An arginine stood out in this site on PCu(A)C, a copper chaperone from Campylobacter: a long, charged side chain beside a patch of methionines and histidines. The binder was a nanobody, numbered here straight along its chain. Every verdict on binding was computed from predicted structures, and nothing was measured.

The target sequence: MKKILSLCVLSSFILANEITINDPYVRQTPPNSKTTAFFMEIKNNSDKDVKLIKAQSSLSDTTEIHDHIMENGKKMMVQIPQITIKAHSSAILQPGGMHIMVLNLNQNITQDTKANLTLYFDDNSTIKLENINSKSIKK

The starting nanobody: EVQLVESGGGVVQPGGSLRLSCVASRIIVASSTMAWYRQTPGNQRDWLATIDFRSSINYADSVKGRFTVSRDNAKNTVYLQMNSLRPEDTALYYCRDLWTDYWGQGTLVTVSS

This is the structural model for those sequences.
């Protein structure tokens, strides 16, 4: 007597049609680097605030969401639990700001590298990004 | 705003040693990924070494075994110890914070034959 299988199972597969990801890229790394980062714009076209709470990369099993905060007038890179994207607004993930850090890399990120990234939001929606291009660290 | 200031450059004979320093202000080196680059006239900046925020260290093949990167978090400073210097190491040396994209002003190393 096992089961009260809720008929709400399909709700966990709802894509966030109101969320747009612009200009995603992964940063090319010096050889044998153990970390890299994804940068992008996350645009929320909906009437509700949405929070990015988790990411999963094809490059490693370990990702973190990071920001730079000011501590006594000094920038400090820290892990944060989430990124809030306010209704009808954007969150910009860029150097010196927020980013999705990939840890425990076992491969180089070169100009030919393509990566996949899945974004998980607090409303149970997901966005899958495939074949993300890399960009140089030279600026 | 963040500032990175390199020092310790100078003129040295082949086979000699120098230690470069990069002092950071308005950024915490302990939580940063810091890298050293060098540039010769007419060329792009070449990556040399990185020490990341988890203290993982990597070197370019051209300097592995001769150069050592380290940091002193209490002094908010990153170092590049350069040994067995060659005339080809003559360059302007920069430090960089990879996740904020700030660069130092550079310090000149001349290895005269």
């Amino acid at each position: 007597m096992k089961k009260i299988l809720s008929l709400c199972v399909l709700s966990s597969f709802i894509l966030a049609n109101e969320i747009t990801i612009n200009d995603p890229y992964v940063r090319q790394t010096p050889p044998n680097s153990k970390t890299t980062a994804f940068f992008m714009e996350i645009k929320n076209n909906s009437d509700k605030d949405v929070k990015l709470i988790k990411a999963q990369s094809s490059l490693s099993d370990t990702t973190e969401i990071h920001d730079h905060i000011m501590e006594n007038g000094k920038k400090m890179m820290v892990q944060i639990p989430q990124i809030t994207i306010k209704a009808h607004s954007s969150a910009i993930l860029q150097p010196g700001g927020m980013h999705i850090m990939v840890l425990n890399l076992n491969q180089n990120i070169t100009q030919d590298t393509k990566a996949n990234l899945t974004l998980y939001f607090d409303d149970n929606s997901t966005i899958k990004l495939e074949n993300i291009n890399s960009k140089s660290i030279k600026k | 705003e963040v500032q990175l200031v390199e020092s310790g450059g100078g003129v040295v004979q082949p086979g000699g040693s120098l230690r470069l320093s990069c002092v950071a202000s308005r950024i915490i080196v302990a939580s940063s990924t810091m890298a050293w680059y060098r540039q010769t006239p007419g060329n792009q900046r070449d990556w040399l070494a990185t020490i990341d925020f988890r203290s993982s260290i990597n070197y370019a093949d051209s300097v592995k075994g001769r150069f050592t990167v380290s940091r002193d978090n209490a002094k908010n400073t990153v170092y590049l110890q350069m040994n067995s210097l060659r005339p080809e190491d003559t360059a302007l040396y920069y430090c960089r914070d990879l996740w904020t994209d700030y660069w130092g002003q550079g310090t000149l190393v001349t290895v005269s034959s």

At the outset, CDR1 paired its backbone with the target's K75, CDR2 lay against the target's M77 and L103, and CDR3 met the arginine, R27. Each round mutated the incumbent, the best design so far.

Round one combined A30R in CDR1 with R54K in CDR2, and predicted binding did not move. Neither residue at position 30 held a steady contact. Lysine leaned on the target's L103 as arginine had, so either long side chain apparently served. The starting design remained the incumbent.

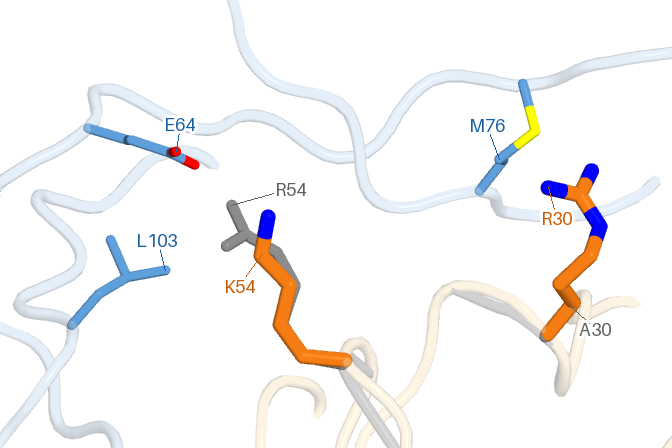
R54K and A30R with target E64, M76 and L103, showing old side chains in gray, new ones in orange and target residues in blue. These views use one predicted model apiece and draw its polar contacts as dashes; the text follows the consensus of the predictions, so the two can differ.

With T100Q in CDR3 in round two, predicted binding fell. Threonine had rested against the target's H68 and G96; the longer glutamine left H68 and hydrogen-bonded to K75. The binder's neighboring D101 also lost its salt bridge to target R27, perhaps too high a price for the new bond. The mutation was dropped.

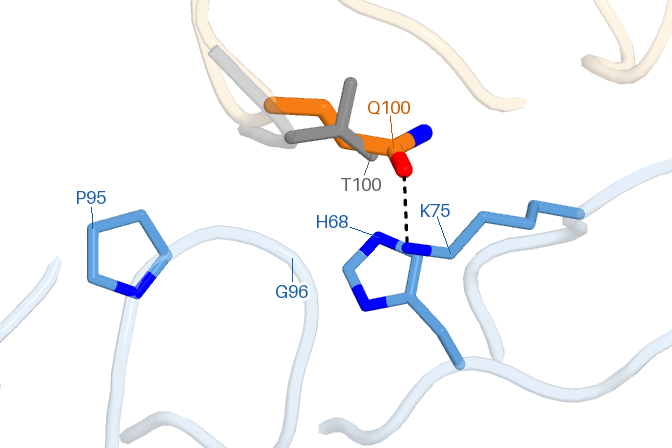
T100Q with target H68, K75, P95 and G96.

Round three introduced S31F in CDR1, and the computed verdict was a large impairment. Serine had touched the target's M77 and hydrogen-bonded to its backbone. Phenylalanine, lacking a hydroxyl, met only M76, which suggested that the position needed a small polar group. Serine stayed.

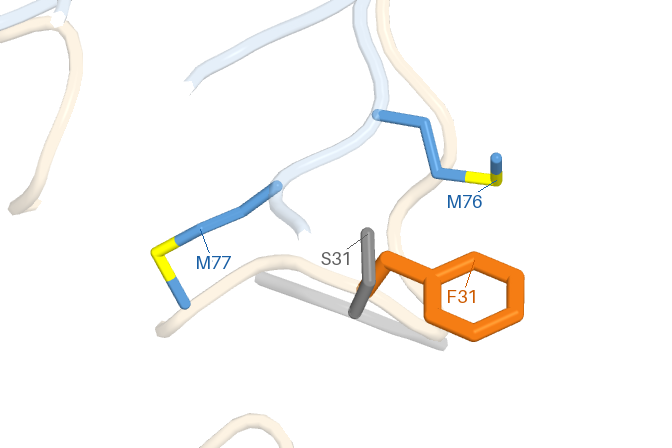
S31F with target M76 and M77.

Swapping in I27Q in round four left a far weaker predicted binder. The CDR1 isoleucine had lain against the target's K75, but with glutamine the complex could not be placed reliably. A hydrophobic side chain may have helped shape the loop, though there were no new contacts to judge by. Isoleucine was retained.

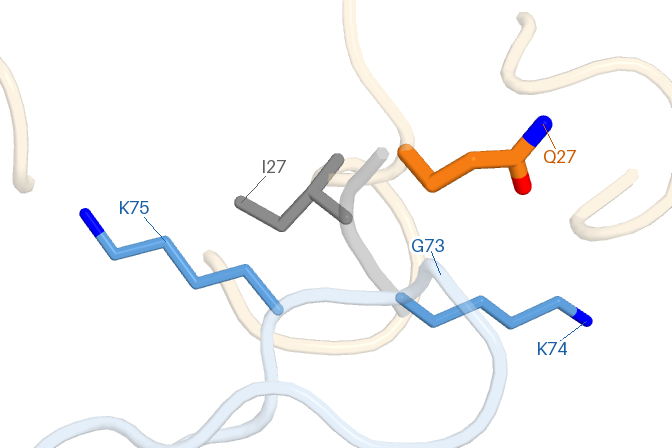
I27Q with target G73, K74 and K75.

In round five, D52W in CDR2 and W99F in CDR3 made the nanobody bind much worse in the model. Aspartate had only grazed the target's K34 and T35, whereas tryptophan pressed against S33 and T35. At binder position 99, the smaller ring kept the target's A37, M77 and M101 and gained H99, but lost R27, T35 and T36. The blame could not be divided, and both were discarded.

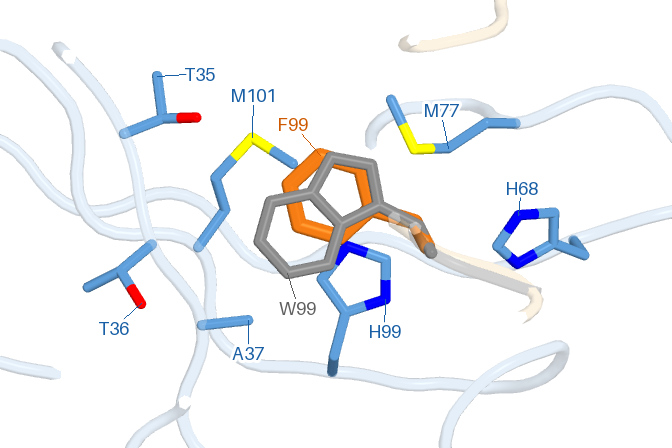
W99F with target T35, T36, A37, H68, M77, H99 and M101.

The model suggested that L98F, in round six, enhanced recognition of the target. Leucine in CDR3 had offered only a backbone hydrogen bond to target R27. Phenylalanine kept it and added side-chain contact with R27, T29 and P30. Aromatic rings sit well against arginine and proline, which probably explained the gain. This design became the incumbent.

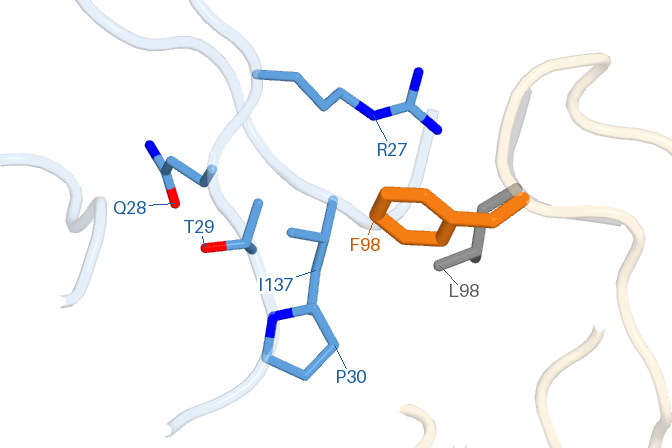
L98F with target R27, Q28, T29, P30 and I137.

Round seven paired I28T in CDR1 with S56Y in CDR2, and predicted binding improved. Threonine gave up the target's K74 but preserved the M76 contact and the backbone pairing with K75. Tyrosine lay along target K34, which serine had by then scarcely reached, and the binder's R54 gained a hydrogen bond to target N104. Neither mutation could be credited alone, and both were carried forward.

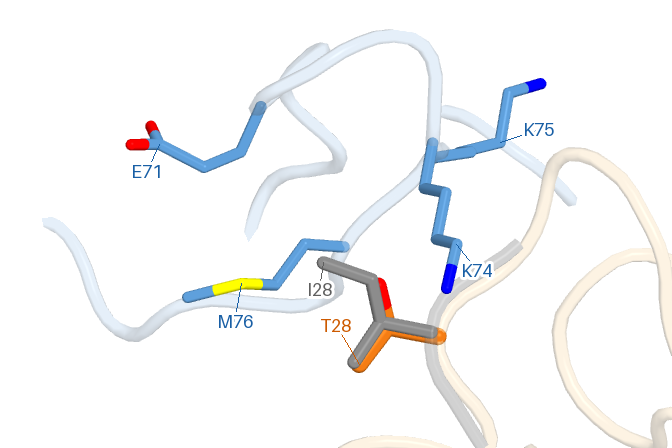
I28T with target E71, K74, K75 and M76.

With R26Y in CDR1 in round eight, predicted binding dropped. Both residues made the same backbone hydrogen bond to target K75. Elsewhere, the binder's I27 slipped off K75 and its F98 off T29, while its T28 gained a bond to the K75 backbone. These small shifts did not clearly explain the decline. Arginine stayed.

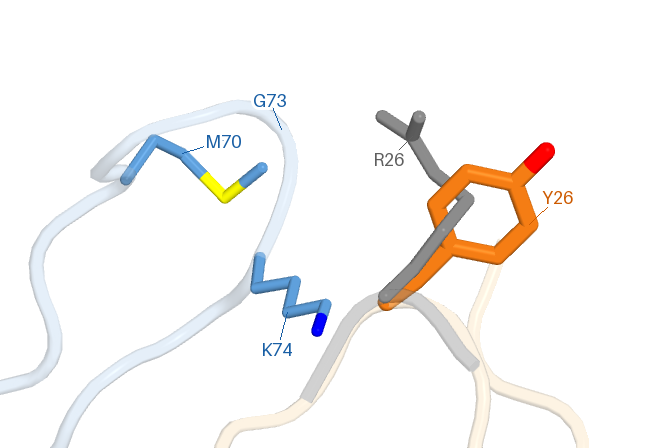
R26Y with target M70, G73 and K74.

Round nine brought W99V, and the computed verdict was impairment. The CDR3 tryptophan had spanned the target's R27, T36, A37, F39, M77 and M101; valine kept only the backbone bond to G96. As phenylalanine had also covered less, this hollow seemed to need the full indole ring. The incumbent stood.

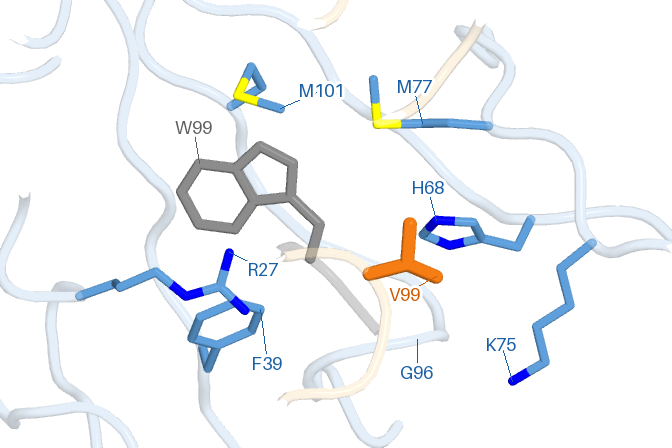
W99V with target R27, F39, H68, K75, M77, G96 and M101.

Swapping in I27T and F53K in round ten gave a weaker predicted binder. Threonine only brushed the target's K74 and K75. The CDR2 phenylalanine had covered the target's T35, H66, M77, M101 and L103, while lysine hardly reached H66, and the binder's R54 lost L103 and N104. A charge was plausibly unsuited to this greasy patch, though either mutation could have contributed. Neither was kept.

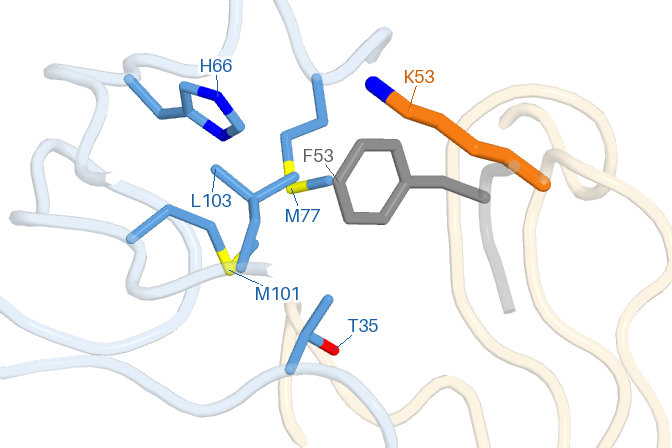
F53K with target T35, H66, M77, M101 and L103.

In round eleven, F53L alone made the nanobody bind worse in the model. Of the phenylalanine's partners on the target, leucine retained only M77. Hydrophobicity was apparently not enough without a broad, flat ring to bridge the patch. Phenylalanine remained.

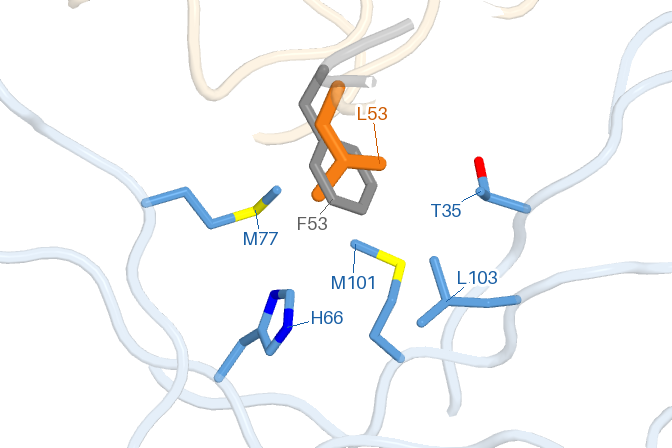
F53L with target T35, H66, M77, M101 and L103.

The model suggested that S31T with T100Q, in round twelve, did not affect recognition. Threonine at binder position 31 preserved the hydrogen bond to the target's M77 backbone and nestled against M76 and M77. Glutamine again traded target H68 for K75, but this time the salt bridge to R27 survived. S31T may have offset a cost, although the incumbent had also changed since round two. The pair was not adopted.

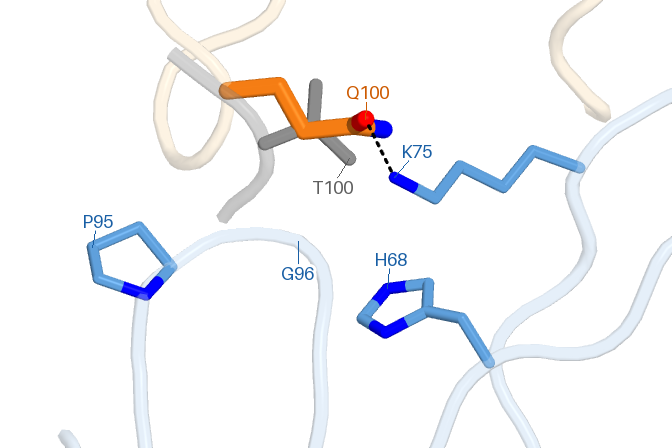
T100Q with target H68, K75, P95 and G96.

Round thirteen tried R96Y in CDR3, which improved predicted binding. The binder's arginine had touched target I137 but sat close to the like charge of target R27. Tyrosine kept the I137 contact, and the framework's Y37 and W103 closed in on that isoleucine too. Relief of repulsion and a fuller hydrophobic cluster probably both helped, and this became the incumbent.

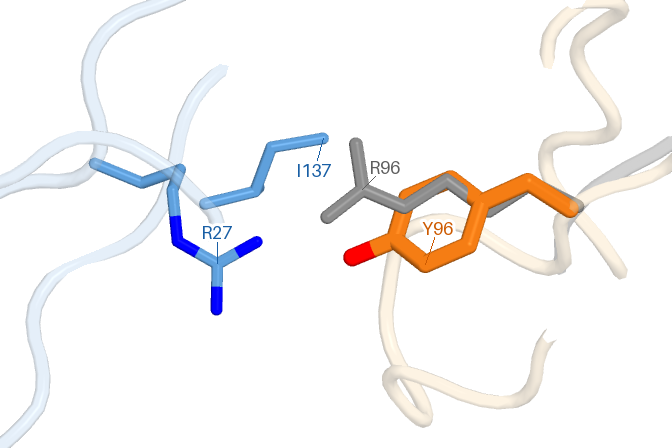
R96Y with target R27 and I137.

With D52K in round fourteen, predicted binding fell sharply. The CDR2 aspartate had made only glancing contact with the target's K34 and T35, yet lysine yielded no trustworthy model of the complex. Like tryptophan earlier, it added bulk and removed a negative charge near K34; either might have mattered, as might repulsion between the lysines. Aspartate was retained.

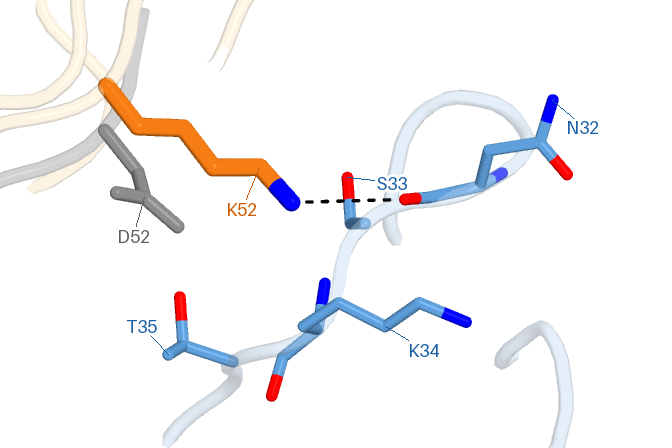
D52K with target N32, S33, K34 and T35.

Round fifteen introduced F53V and D101Y, and the computed verdict was a large impairment. Valine, like leucine, reached only target M77. The CDR3 tyrosine kept target P95 and gained K138, but replaced the salt bridge to R27 with a hydrogen bond, while the binder's W99 lost R27 and F39. Both aromatic coverage and charge pairing had suffered, in unknown proportion, and the incumbent held.

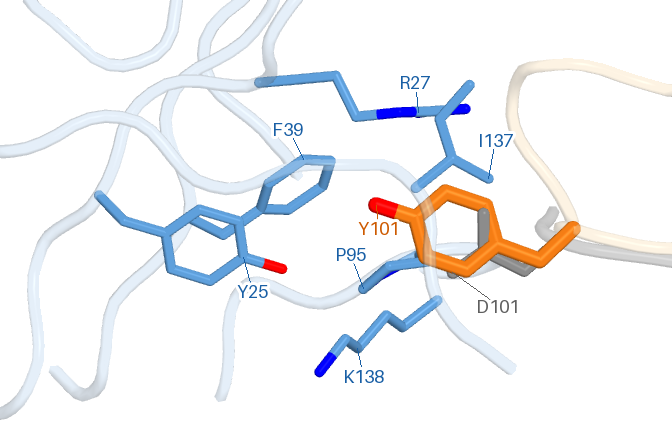
D101Y with target Y25, R27, F39, P95, I137 and K138.

Swapping in T28Y and Y96W in round sixteen left a weaker predicted binder. The CDR1 tyrosine added the target's E71 and K74, with a hydrogen bond to the E71 backbone. The CDR3 tryptophan kept target I137 and reached P30, but the binder's F98 lost P30 and its F53 lost H66. The larger rings may have displaced better contacts, and both were rejected.

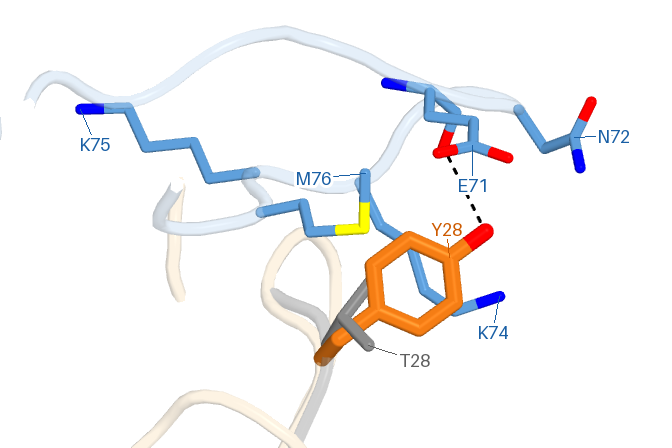
T28Y with target E71, N72, K74, K75 and M76.

The best design was therefore that of round thirteen, carrying I28T, S56Y, R96Y and L98F. It was predicted to bind far better than the starting nanobody, with a confidently modelled interface.

Its sequence: EVQLVESGGGVVQPGGSLRLSCVASRITVASSTMAWYRQTPGNQRDWLATIDFRSYINYADSVKGRFTVSRDNAKNTVYLQMNSLRPEDTALYYCYDFWTDYWGQGTLVTVSS

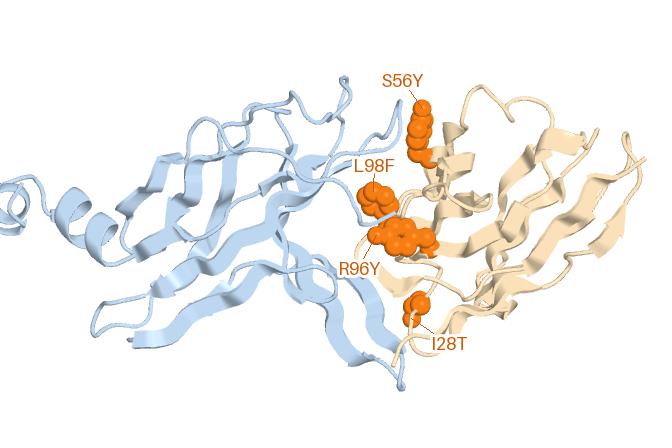
The whole final complex, with the target in pale blue, the binder in pale orange and side chains that differ from the start as orange spheres.

The predictions favored broad aromatic side chains at the heart of the binder: W99 across the target's A37, F39 and methionines, F53 over H66, M77, M101 and L103, and F98 against R27 and P30. Around target R27 they favored the binder's acidic D101 and a neutral Y96, which joined the framework aromatics on target I137. In CDR1 they favored backbone pairing with target K75, isoleucine at position 27 and a small hydroxyl side chain at 31; T28 and Y56 were supported only as a pair. The changes to avoid, on these models, were shrinking the rings at binder positions 53 and 99, putting bulk at 31, placing bulk or positive charge at 52, and giving up the salt bridge to the target's arginine.